# Tuning a minibinder against Nocardia phenolic acid decarboxylase

The starting design was a 73-residue minibinder that sat against phenolic acid decarboxylase from Nocardia, making contact through two strands, the loops that followed them and two helices.

Target sequence: MVTSQFATQLPQDNQDLSGLLGQHLIYTYSNGWRYELYIKNSNHVEYRVHASVKDVNPLAGRWVKDQKAVIARLGNGMYSIAWNEPTGTCVNLVMDTEQRWVHFTGFLAKWVSDHPELTVVFQNEHLAEIQALRDAGPIAPQVQADLFGTISFAEYSGTDNEQVIASPPGDVPDGFLDRTN

Starting binder: SKKKLYVLLYPVSERDLDQQKDQILEYLKKKISKEKYEELRSRLKKAKNSEDIVDVLLDIFGEDVVIVFYPMG

Modelled complex:
């Protein structure tokens, strides 16, 4: 009799995403940067960065729309969410929705560092131009970065809900980003 | 008239802050005067977090800089 050392089923056999799909989340990285994330459906996410105490980011509160993502369940309450941005920058999030943390890993394309005036935050308005810059490169050497954050608020907002991202930067209600549950 | 300086910040831990400082300095080296560059380098050396970096950039460049927080999710 041979006993298998690897008698575990792959997570691929249990891809119930119901704990994540349609969720609208607020999380704060350890450096104080606050994000909103909407899991629109099984292969699209939308997000925006918010201002900190020093609100100097001209793109604060502007939604980055319809990022095509690969979403997988890794285990109980834990998910991987990964996407390629039109810039050629790659992002992976691991989210634990029960312990309420997120881990970001990013691979920033070199040309993005060289041309901050035309970054991903402008991509909704400059998509063709950004894709041409990506195609011209250089992509390498990439900047690799990672950071942990805490999920402070999450609520089910339904899938494919166009109202989640309808609010412009100036319409965020007082105290909305400070809510917890 | 004069083009603004765009400076990219991205999510980074304090342990890797020197990488971000080096990229800011490399990006700005050929875009600003030698005097501003040396002031920037000296003050960034003392920065201990992302907020300090923002403060240094605003102090040196004022309205001439746009600080872009790269929204990498």
């Amino acid at each position: 009799m041979v006993t298998s050392q690897f008698a575990t089923q792959l997570p691929q056999d249990n891809q119930d995403l119901s704990g994540l799909l349609g969720q609208h989340l607020i999380y704060t990285y350890s450096n104080g940067w606050r994000y909103e994330l909407y899991i629109k459906n099984s292969n699209h996410v939308e997000y925006r960065v918010h201002a900190s105490v020093k609100d100097v980011n001209p793109l604060a509160g502007r939604w980055v729309k319809d990022q095509k993502a690969v979403i997988a369940r890794l285990g109980n309450g834990m998910y991987s969410i990964a996407w390629n941005e039109p810039t050629g920058t790659c992002v992976n999030l691991v989210m634990d929705t029960e312990q309420r943390w997120v881990h970001f890993t990013g691979f920033l394309a070199k040309w993005v560092s060289d041309h901050p005036e035309l970054t991903v935050v402008f991509q909704n308005e400059h998509l063709a131009e950004i894709q041409a810059l990506r195609d011209a490169g250089p992509i390498a050497p990439q900047v690799q970065a990672d950071l942990f954050g805490t999920i402070s608020f999450a609520e089910y907002s339904g899938t494919d809900n166009e109202q989640v991202i309808a609010s412009p930067p100036g319409d965020v209600p007082d105290g909305f980003l400070d809510r917890t549950n | 008239s004069k083009k603004k300086l765009y400076v990219l910040l991205y999510p980074v831990s304090e342990r890797d802050l020197d990488q971000q400082k080096d990229q800011i300095l490399e990006y700005l080296k050929k875009k600003i005067s030698k005097e501003k560059y040396e002031e920037l380098r000296s003050r960034l050396k003392k920065a201990k977090n992302s907020e300090d970096i923002v403060d240094v950039l605003l102090d040196i460049f004022g309205e001439d800089v746009v600080i872009v927080f790269y929204p990498m999710g």

The binder's first strand lay against the target helix around Pro116, and its second ran beside the target's Val56 to Pro58 loop. Its tail, Tyr70 to Gly73, reached in among the target's strands, while its helices formed salt bridges with target Asp146 and Lys54. All structures and binding effects described here were computed, not measured in a laboratory.

## The surfaces around target Asp146 and Trp33

The first mutant, Val12→Asp, changed a binder loop residue that only grazed target Asn31, Asp146 and Leu147. Under this replacement, the interface was predicted to become neither stronger nor weaker. The aspartate brushed the same residues and Ala145, probably too lightly for its charge to matter. Valine stayed.

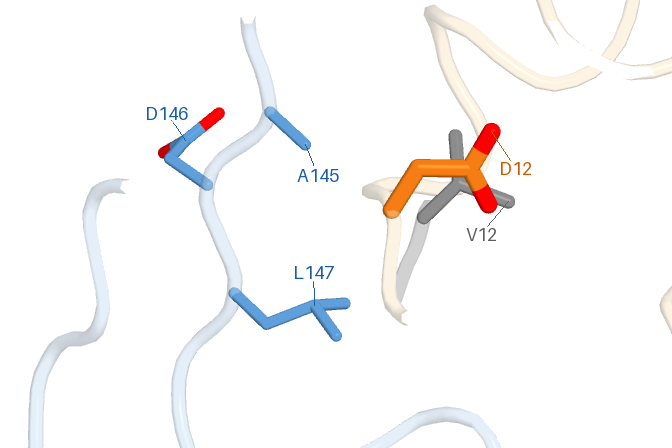
Val12→Asp, with the old side chain in gray, the new one in orange and target Ala145, Asp146 and Leu147 in blue. Throughout, dashed lines are the polar contacts of just the one model drawn; only those that persist from model to model count as bonds in the text.

Gln19→Thr came together with Ser50→Thr. Binder Gln19 had rested on target Val143 and hydrogen-bonded to the backbone of Gln144, while Ser50 had skimmed target Asn31 and Trp33. Per the model, binding moved neither up nor down relative to the best design so far. Thr19 lost steady contact, but Thr50 settled against target Trp33 and binder Val68 met target Pro58. Losses and gains may have cancelled, and neither replacement was kept.

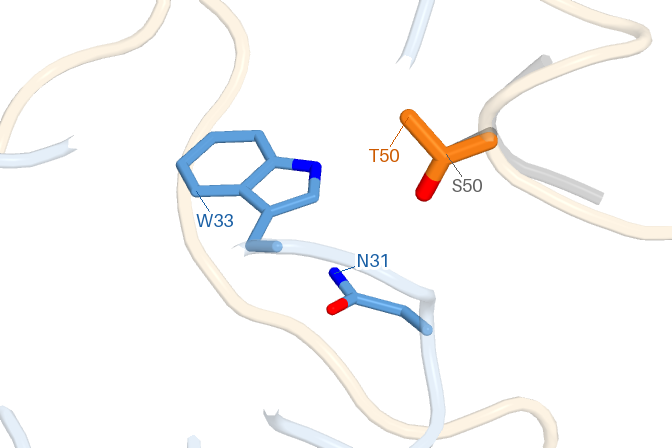
Ser50→Thr beside target Asn31 and Trp33.

## The binder's strands and chain ends

Ile67→Ala shortened a second-strand side chain that leaned on target Val56. On this prediction, the replacement would make binding about the same. Alanine hardly reached target Val56 to Pro58, which suggested that the isoleucine's contact had contributed little. The starting design remained the reference.

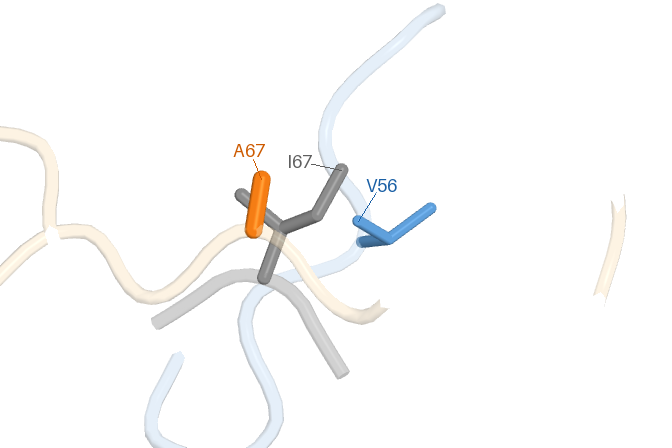
Ile67→Ala next to target Val56.

The next mutant combined Leu8→Thr and Tyr70→Ser. Binder Leu8 had covered target Val112, Ser113 and Pro116. Tyr70 had hydrogen-bonded to target Glu85 and Thr87 while nestling among Thr89, Leu108, Val112 and Thr119. Under these replacements, the modelled interface became weaker, and both were dropped. The smaller, polar residues made only glancing contacts, and serine did not reproduce the tyrosine's hydrogen bonds. Either loss could have accounted for the result.

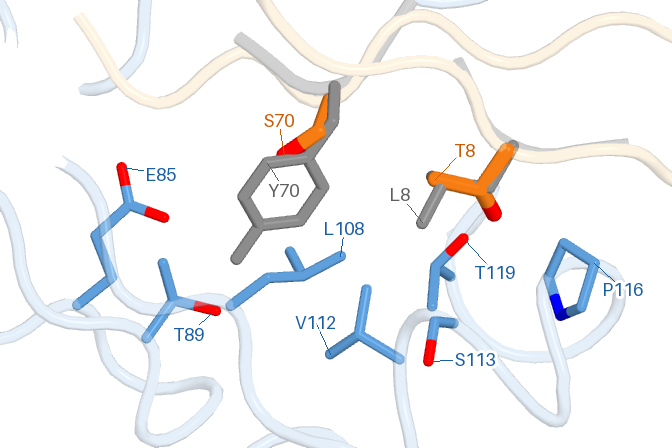
Tyr70→Ser and Leu8→Thr with target residues including Glu85, Leu108, Val112 and Pro116.

Lys3→Glu reversed a charge near the binder's amino terminus, where lysine had no lasting target contact. Per the model, binding moved neither up nor down. Glutamate found no partner either, as would be expected outside the interface, and it was not retained.

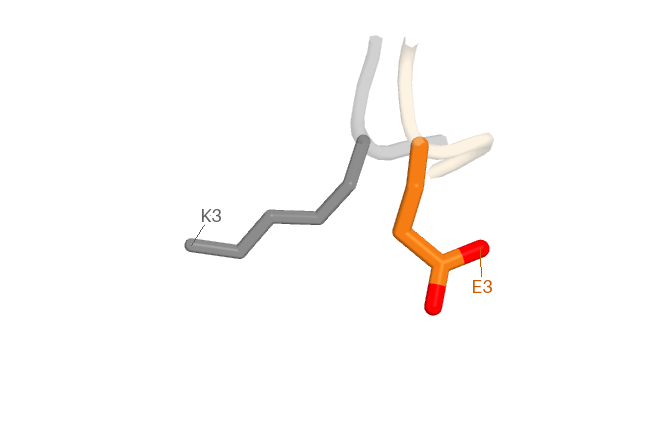
Lys3→Glu, with no target residue near enough to be drawn.

## The patch facing target Asp146

Asp16→Arg replaced a first-helix residue whose negative charge sat close to that of target Asp146. On this prediction, arginine would make binding no different, so it was set aside. It did form a salt bridge with Asp146 and lie against target Gln144 and Ala145. The contacts did not explain why this brought no benefit.

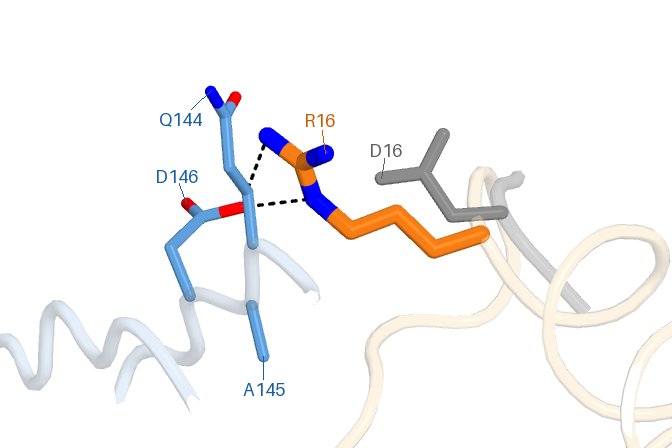
Asp16→Arg facing target Gln144, Ala145 and Asp146.

Val12→Lys and Asp16→Pro changed both the lightly touching binder valine and the aspartate near target Asp146. Under this pair, the interface was predicted to become far weaker, and the mutant was discarded. The binder could not be placed reliably, so there were no new contacts to interpret. Proline lacks a backbone amide hydrogen and may have disturbed the first helix, although the lysine could also have contributed.

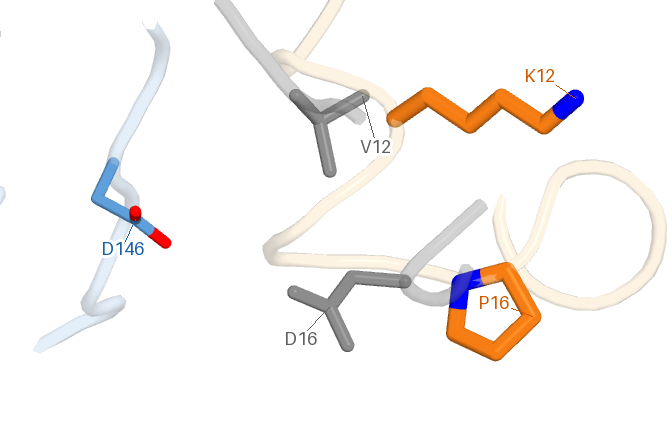
Val12→Lys and Asp16→Pro near target Asp146.

## The tip of the tail

Gly73→Ser added a side chain to the binder's terminal residue, whose backbone hydrogen-bonded to target Tyr27 and Tyr29. Per the model, binding stayed level with the best design so far. Serine kept those bonds, added another to target Tyr27 and touched Tyr35, Tyr47 and Trp83. However, binder Tyr70 lost its packing against target Thr89, as did binder Pro71 against target Tyr47, perhaps offsetting the gain. Glycine stayed.

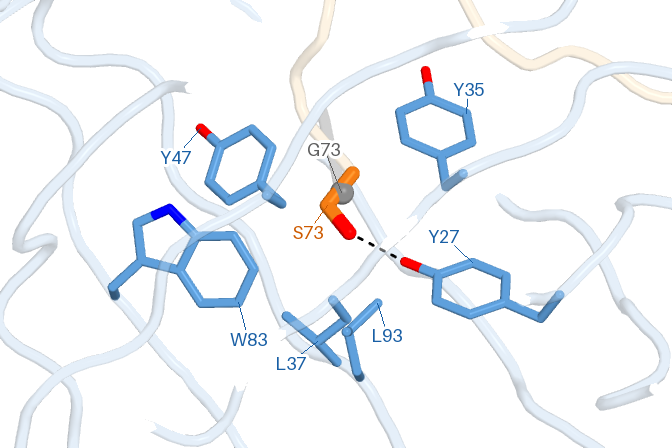
Gly73→Ser among target residues including Tyr27, Tyr35, Tyr47 and Trp83.

## The target helix around Pro116

Tyr6→Ile was paired with Gln19→Leu. Binder Tyr6 had lain against target Pro116 and Glu117, and Gln19 had engaged target Val143 and the Gln144 backbone. On this prediction, the pair would make binding weaker, so neither was kept. Ile6 retained the tyrosine's neighbours, Leu19 lost steady contact, and binder Glu51 gained a salt bridge with target Lys54. Because losing the Gln19 contacts had been tolerated earlier, position 6 was the likelier cause.

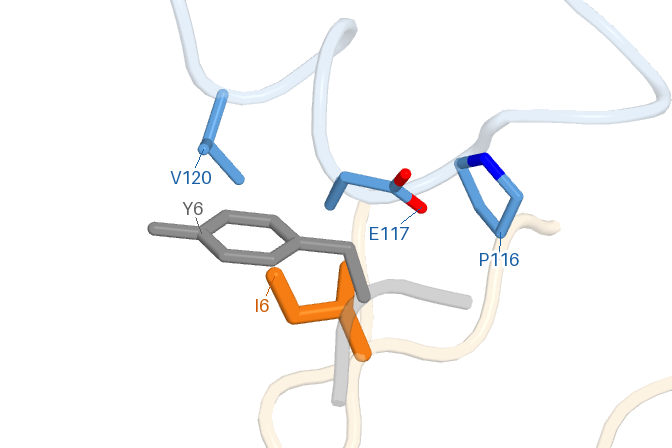
Tyr6→Ile against target Pro116, Glu117 and Val120.

Tyr27→His changed a ring on the binder's first helix that rested on target Asp114 and Pro116. Under this replacement, the predicted interface became stronger. Histidine stayed against Pro116 and hydrogen-bonded to the backbone of Asp114, while binder Tyr70 gained packing against target Glu85. A compact ring able to donate a hydrogen bond plausibly suited the backbone there. The His27 mutant became the best design so far.

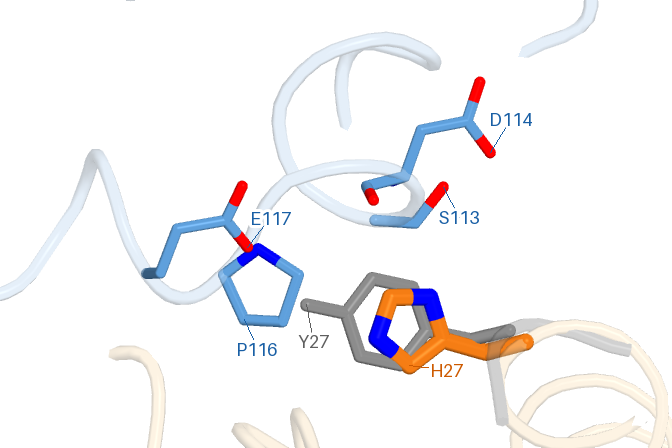
Binder Tyr27→His beside target Ser113, Asp114, Pro116 and Glu117.

Tyr6→Ile was then made alone on that design, where the tyrosine touched target Pro116, Glu117 and Val120. Per the model, binding moved downward, and Tyr6 stayed. Isoleucine reached the same residues, so their identity did not explain the loss. A flat aromatic ring may have covered the proline better than a branched side chain could.

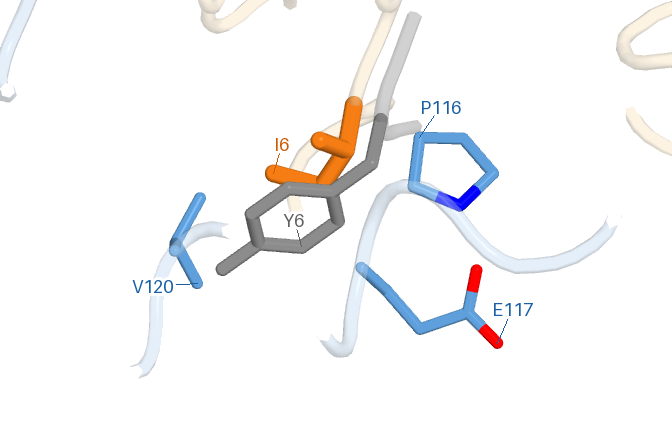
Tyr6→Ile with target Pro116, Glu117 and Val120.

## The Trp33 surface and the Asp146 strand

Phe69→Ile altered a second-strand binder residue that contacted target Trp33, Val56 and Asn57, with a hydrogen bond from its backbone to Asn57. On this prediction, the replacement would make binding stronger. Isoleucine kept that bond and fitted against target Trp33, Ser52 and Asn57, while binder Pro11 gained packing against target Tyr29, Tyr35 and Leu147. The smaller side chain may have let the Pro11 loop seat more closely. Ile69 was carried forward with His27.

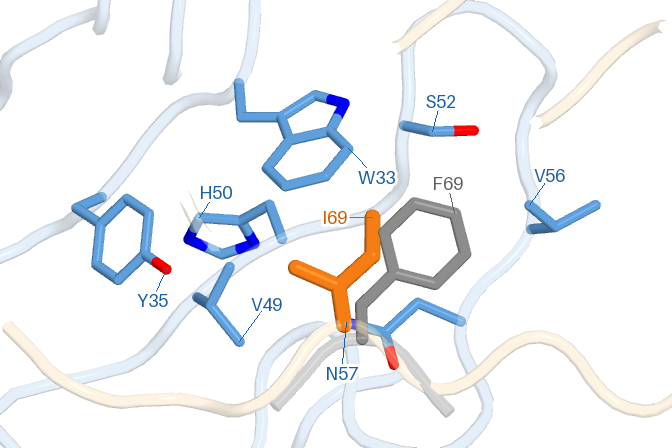
Phe69→Ile among target residues including Trp33, Tyr35, Ser52 and Asn57.

The next mutant carried Asp16→His and Arg41→Lys. Binder Asp16 still faced the like charge of target Asp146, whereas Arg41, on the second helix, had no stable target partner. Under these replacements, the computed interface became stronger, and both were kept. His16 hydrogen-bonded to target Asp146 and lay along Gln144 to Asp146, and binder Ser13 and Arg15 engaged Asp146 more fully. Lys41 made no steady contact, so histidine was the likelier contributor, though it was not tested alone. Since arginine at position 16 had not helped the starting design, fit probably mattered beyond removing the repulsion.

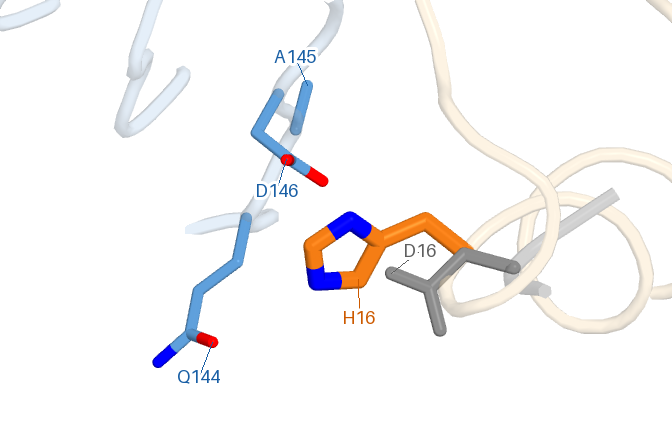
Asp16→His along target Gln144, Ala145 and Asp146.

Ile69→Phe restored the original ring where isoleucine touched target Trp33, Ser52 and Asn57. Per the model, binding moved sharply downward relative to the best design so far. Phenylalanine held the same partners, but binder Pro11 lost its packing against target Tyr29 and Tyr35. This reversal supported the idea that bulk at position 69 affected how the Pro11 loop sat. Isoleucine stayed.

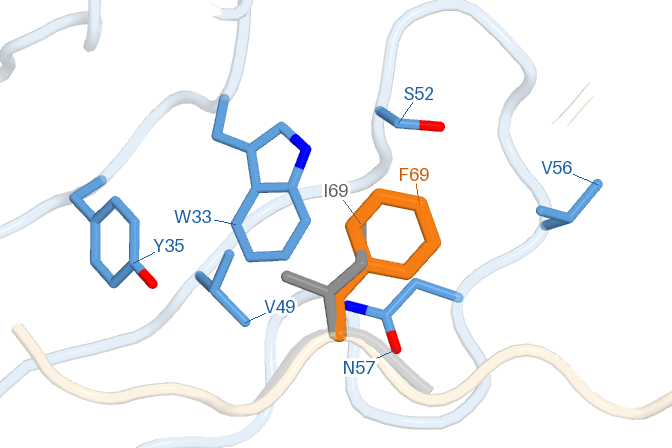
Ile69→Phe with target residues including Trp33, Tyr35, Ser52 and Asn57.

## The binder's loops and second strand

Ser13→Tyr came with Pro71→Val. Binder Ser13 had hydrogen-bonded to target Asp146 through both backbone and side chain, and Pro71 had sat against target Val49, Leu59 and Val64. On this prediction, the pair would make binding far weaker, and it was dropped. Tyr13 kept the backbone bond and reached target Leu147 and Phe148, but lost the side-chain bond. Val71 kept the proline's partners and added target Tyr47. Losing serine's bond or proline's rigidity may have outweighed the added packing.

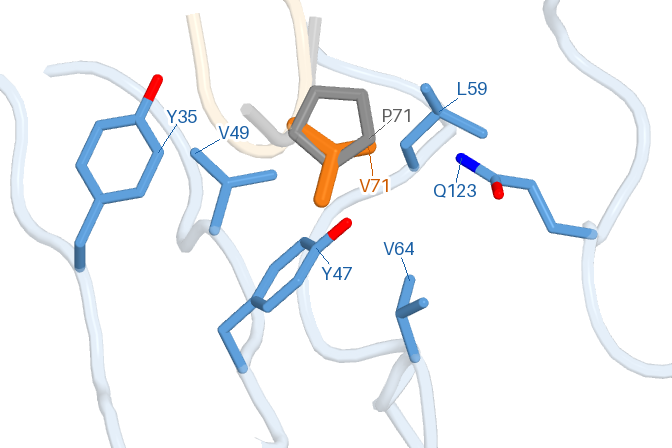
Pro71→Val among target residues including Tyr47, Val49, Leu59 and Val64.

Ile67→His and Val68→Ala changed neighbours on the binder's second strand. Ile67 had touched target Val56, and Val68 had nestled against target Pro58, Leu59 and Val120. Under these replacements, the interface was predicted to become far weaker, so neither was retained. Histidine still met Val56, but alanine made only faint contacts. Lost hydrophobic packing at position 68 seemed the likelier cause, although histidine's share was unknown.

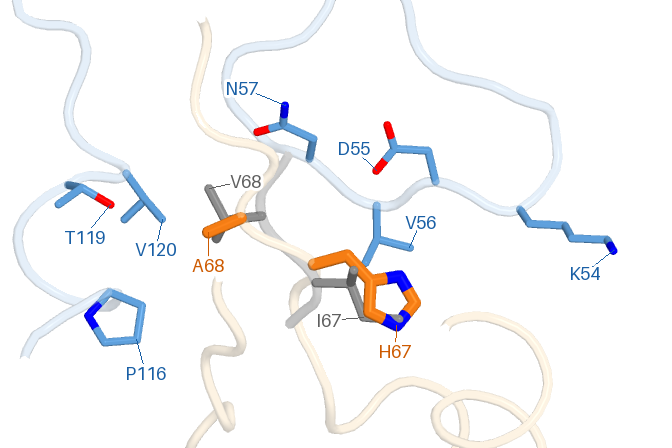
Val68→Ala and Ile67→His near target residues including Val56, Asn57, Thr119 and Val120.

## The first helix and the strands

Arg15→Tyr replaced a binder residue that lay against target Asp146 and formed a salt bridge with it. Per the model, binding moved downward, and arginine stayed. Tyrosine found no steady partner, and binder Ser13 and His16 lost some packing as well. The neutral ring probably could not substitute for the charge pairing that helped hold this patch together.

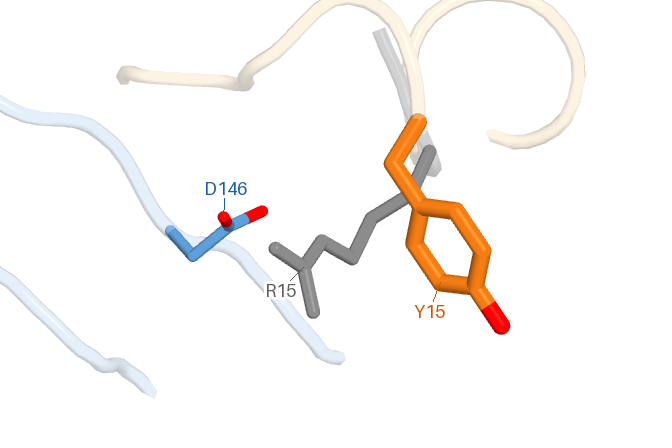
Arg15→Tyr near target Asp146.

Tyr6→Leu was combined with Ile67→Leu. Binder Tyr6 had covered target Pro116, Glu117 and Val120, and Ile67 had leaned on target Val56. On this prediction, the pair would make binding far weaker, and it was rejected. Leu6 no longer packed against Val120, and Leu67 only skimmed target Asp55 to Pro58. The earlier single replacements pointed to the missing ring at position 6, but this mutant could not separate the effects.

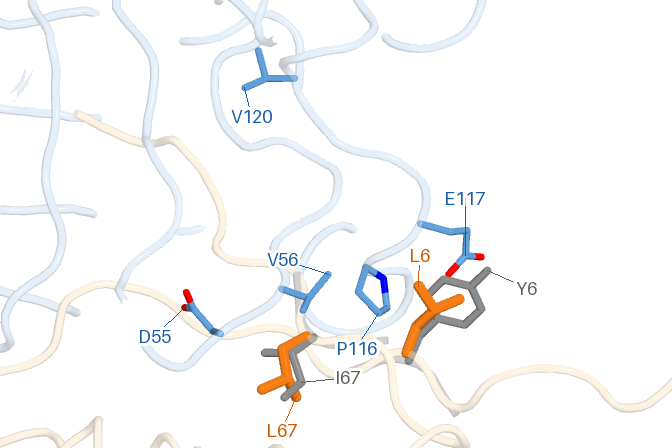
Tyr6→Leu and Ile67→Leu with target Asp55, Val56, Pro116, Glu117 and Val120.

## The whole interface

The best design overall carried Asp16→His, Tyr27→His, Arg41→Lys and Phe69→Ile. It was predicted to bind far better than the starting design, with a confidently modelled interface.

Final binder: SKKKLYVLLYPVSERHLDQQKDQILEHLKKKISKEKYEELKSRLKKAKNSEDIVDVLLDIFGEDVVIVIYPMG

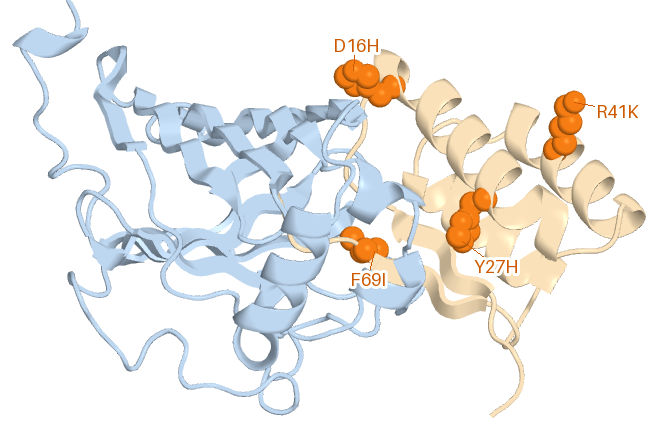
The final complex, with the target in pale blue, the binder in pale orange and side chains that differ from the start as orange spheres.

Against the target's Pro116 helix, the predictions favored rings: tyrosine at binder position 6 and histidine at 27, although the histidine's bond to target Asp114 was not seen in the final model. Around target Asp146, they favored a polar cluster, with a small hydrogen-bonding serine at binder position 13, a positive arginine at 15 and histidine at 16.

On the binder's second strand, they favored medium-sized hydrophobic residues: Val68 against target Pro58, Leu59 and Val120, and Ile69 against target Trp33, apparently letting binder Pro11 settle among the target's aromatic residues. The best design also preserved its own Leu8 and its tail, with Tyr70 bonded to target Glu85 and Thr87, Pro71 and Met72 supplying packing, and Gly73 bonding through its backbone. Binder positions 3, 12, 67 and 73 each tolerated a single replacement without predicted gain.

The predictions argued against an aliphatic residue at binder position 6, tyrosine at 15 and phenylalanine at 69. With less certainty, because these came in pairs, they also argued against shrinking Leu8, Val68 or Tyr70, enlarging Ser13, replacing Pro71 or putting proline at position 16.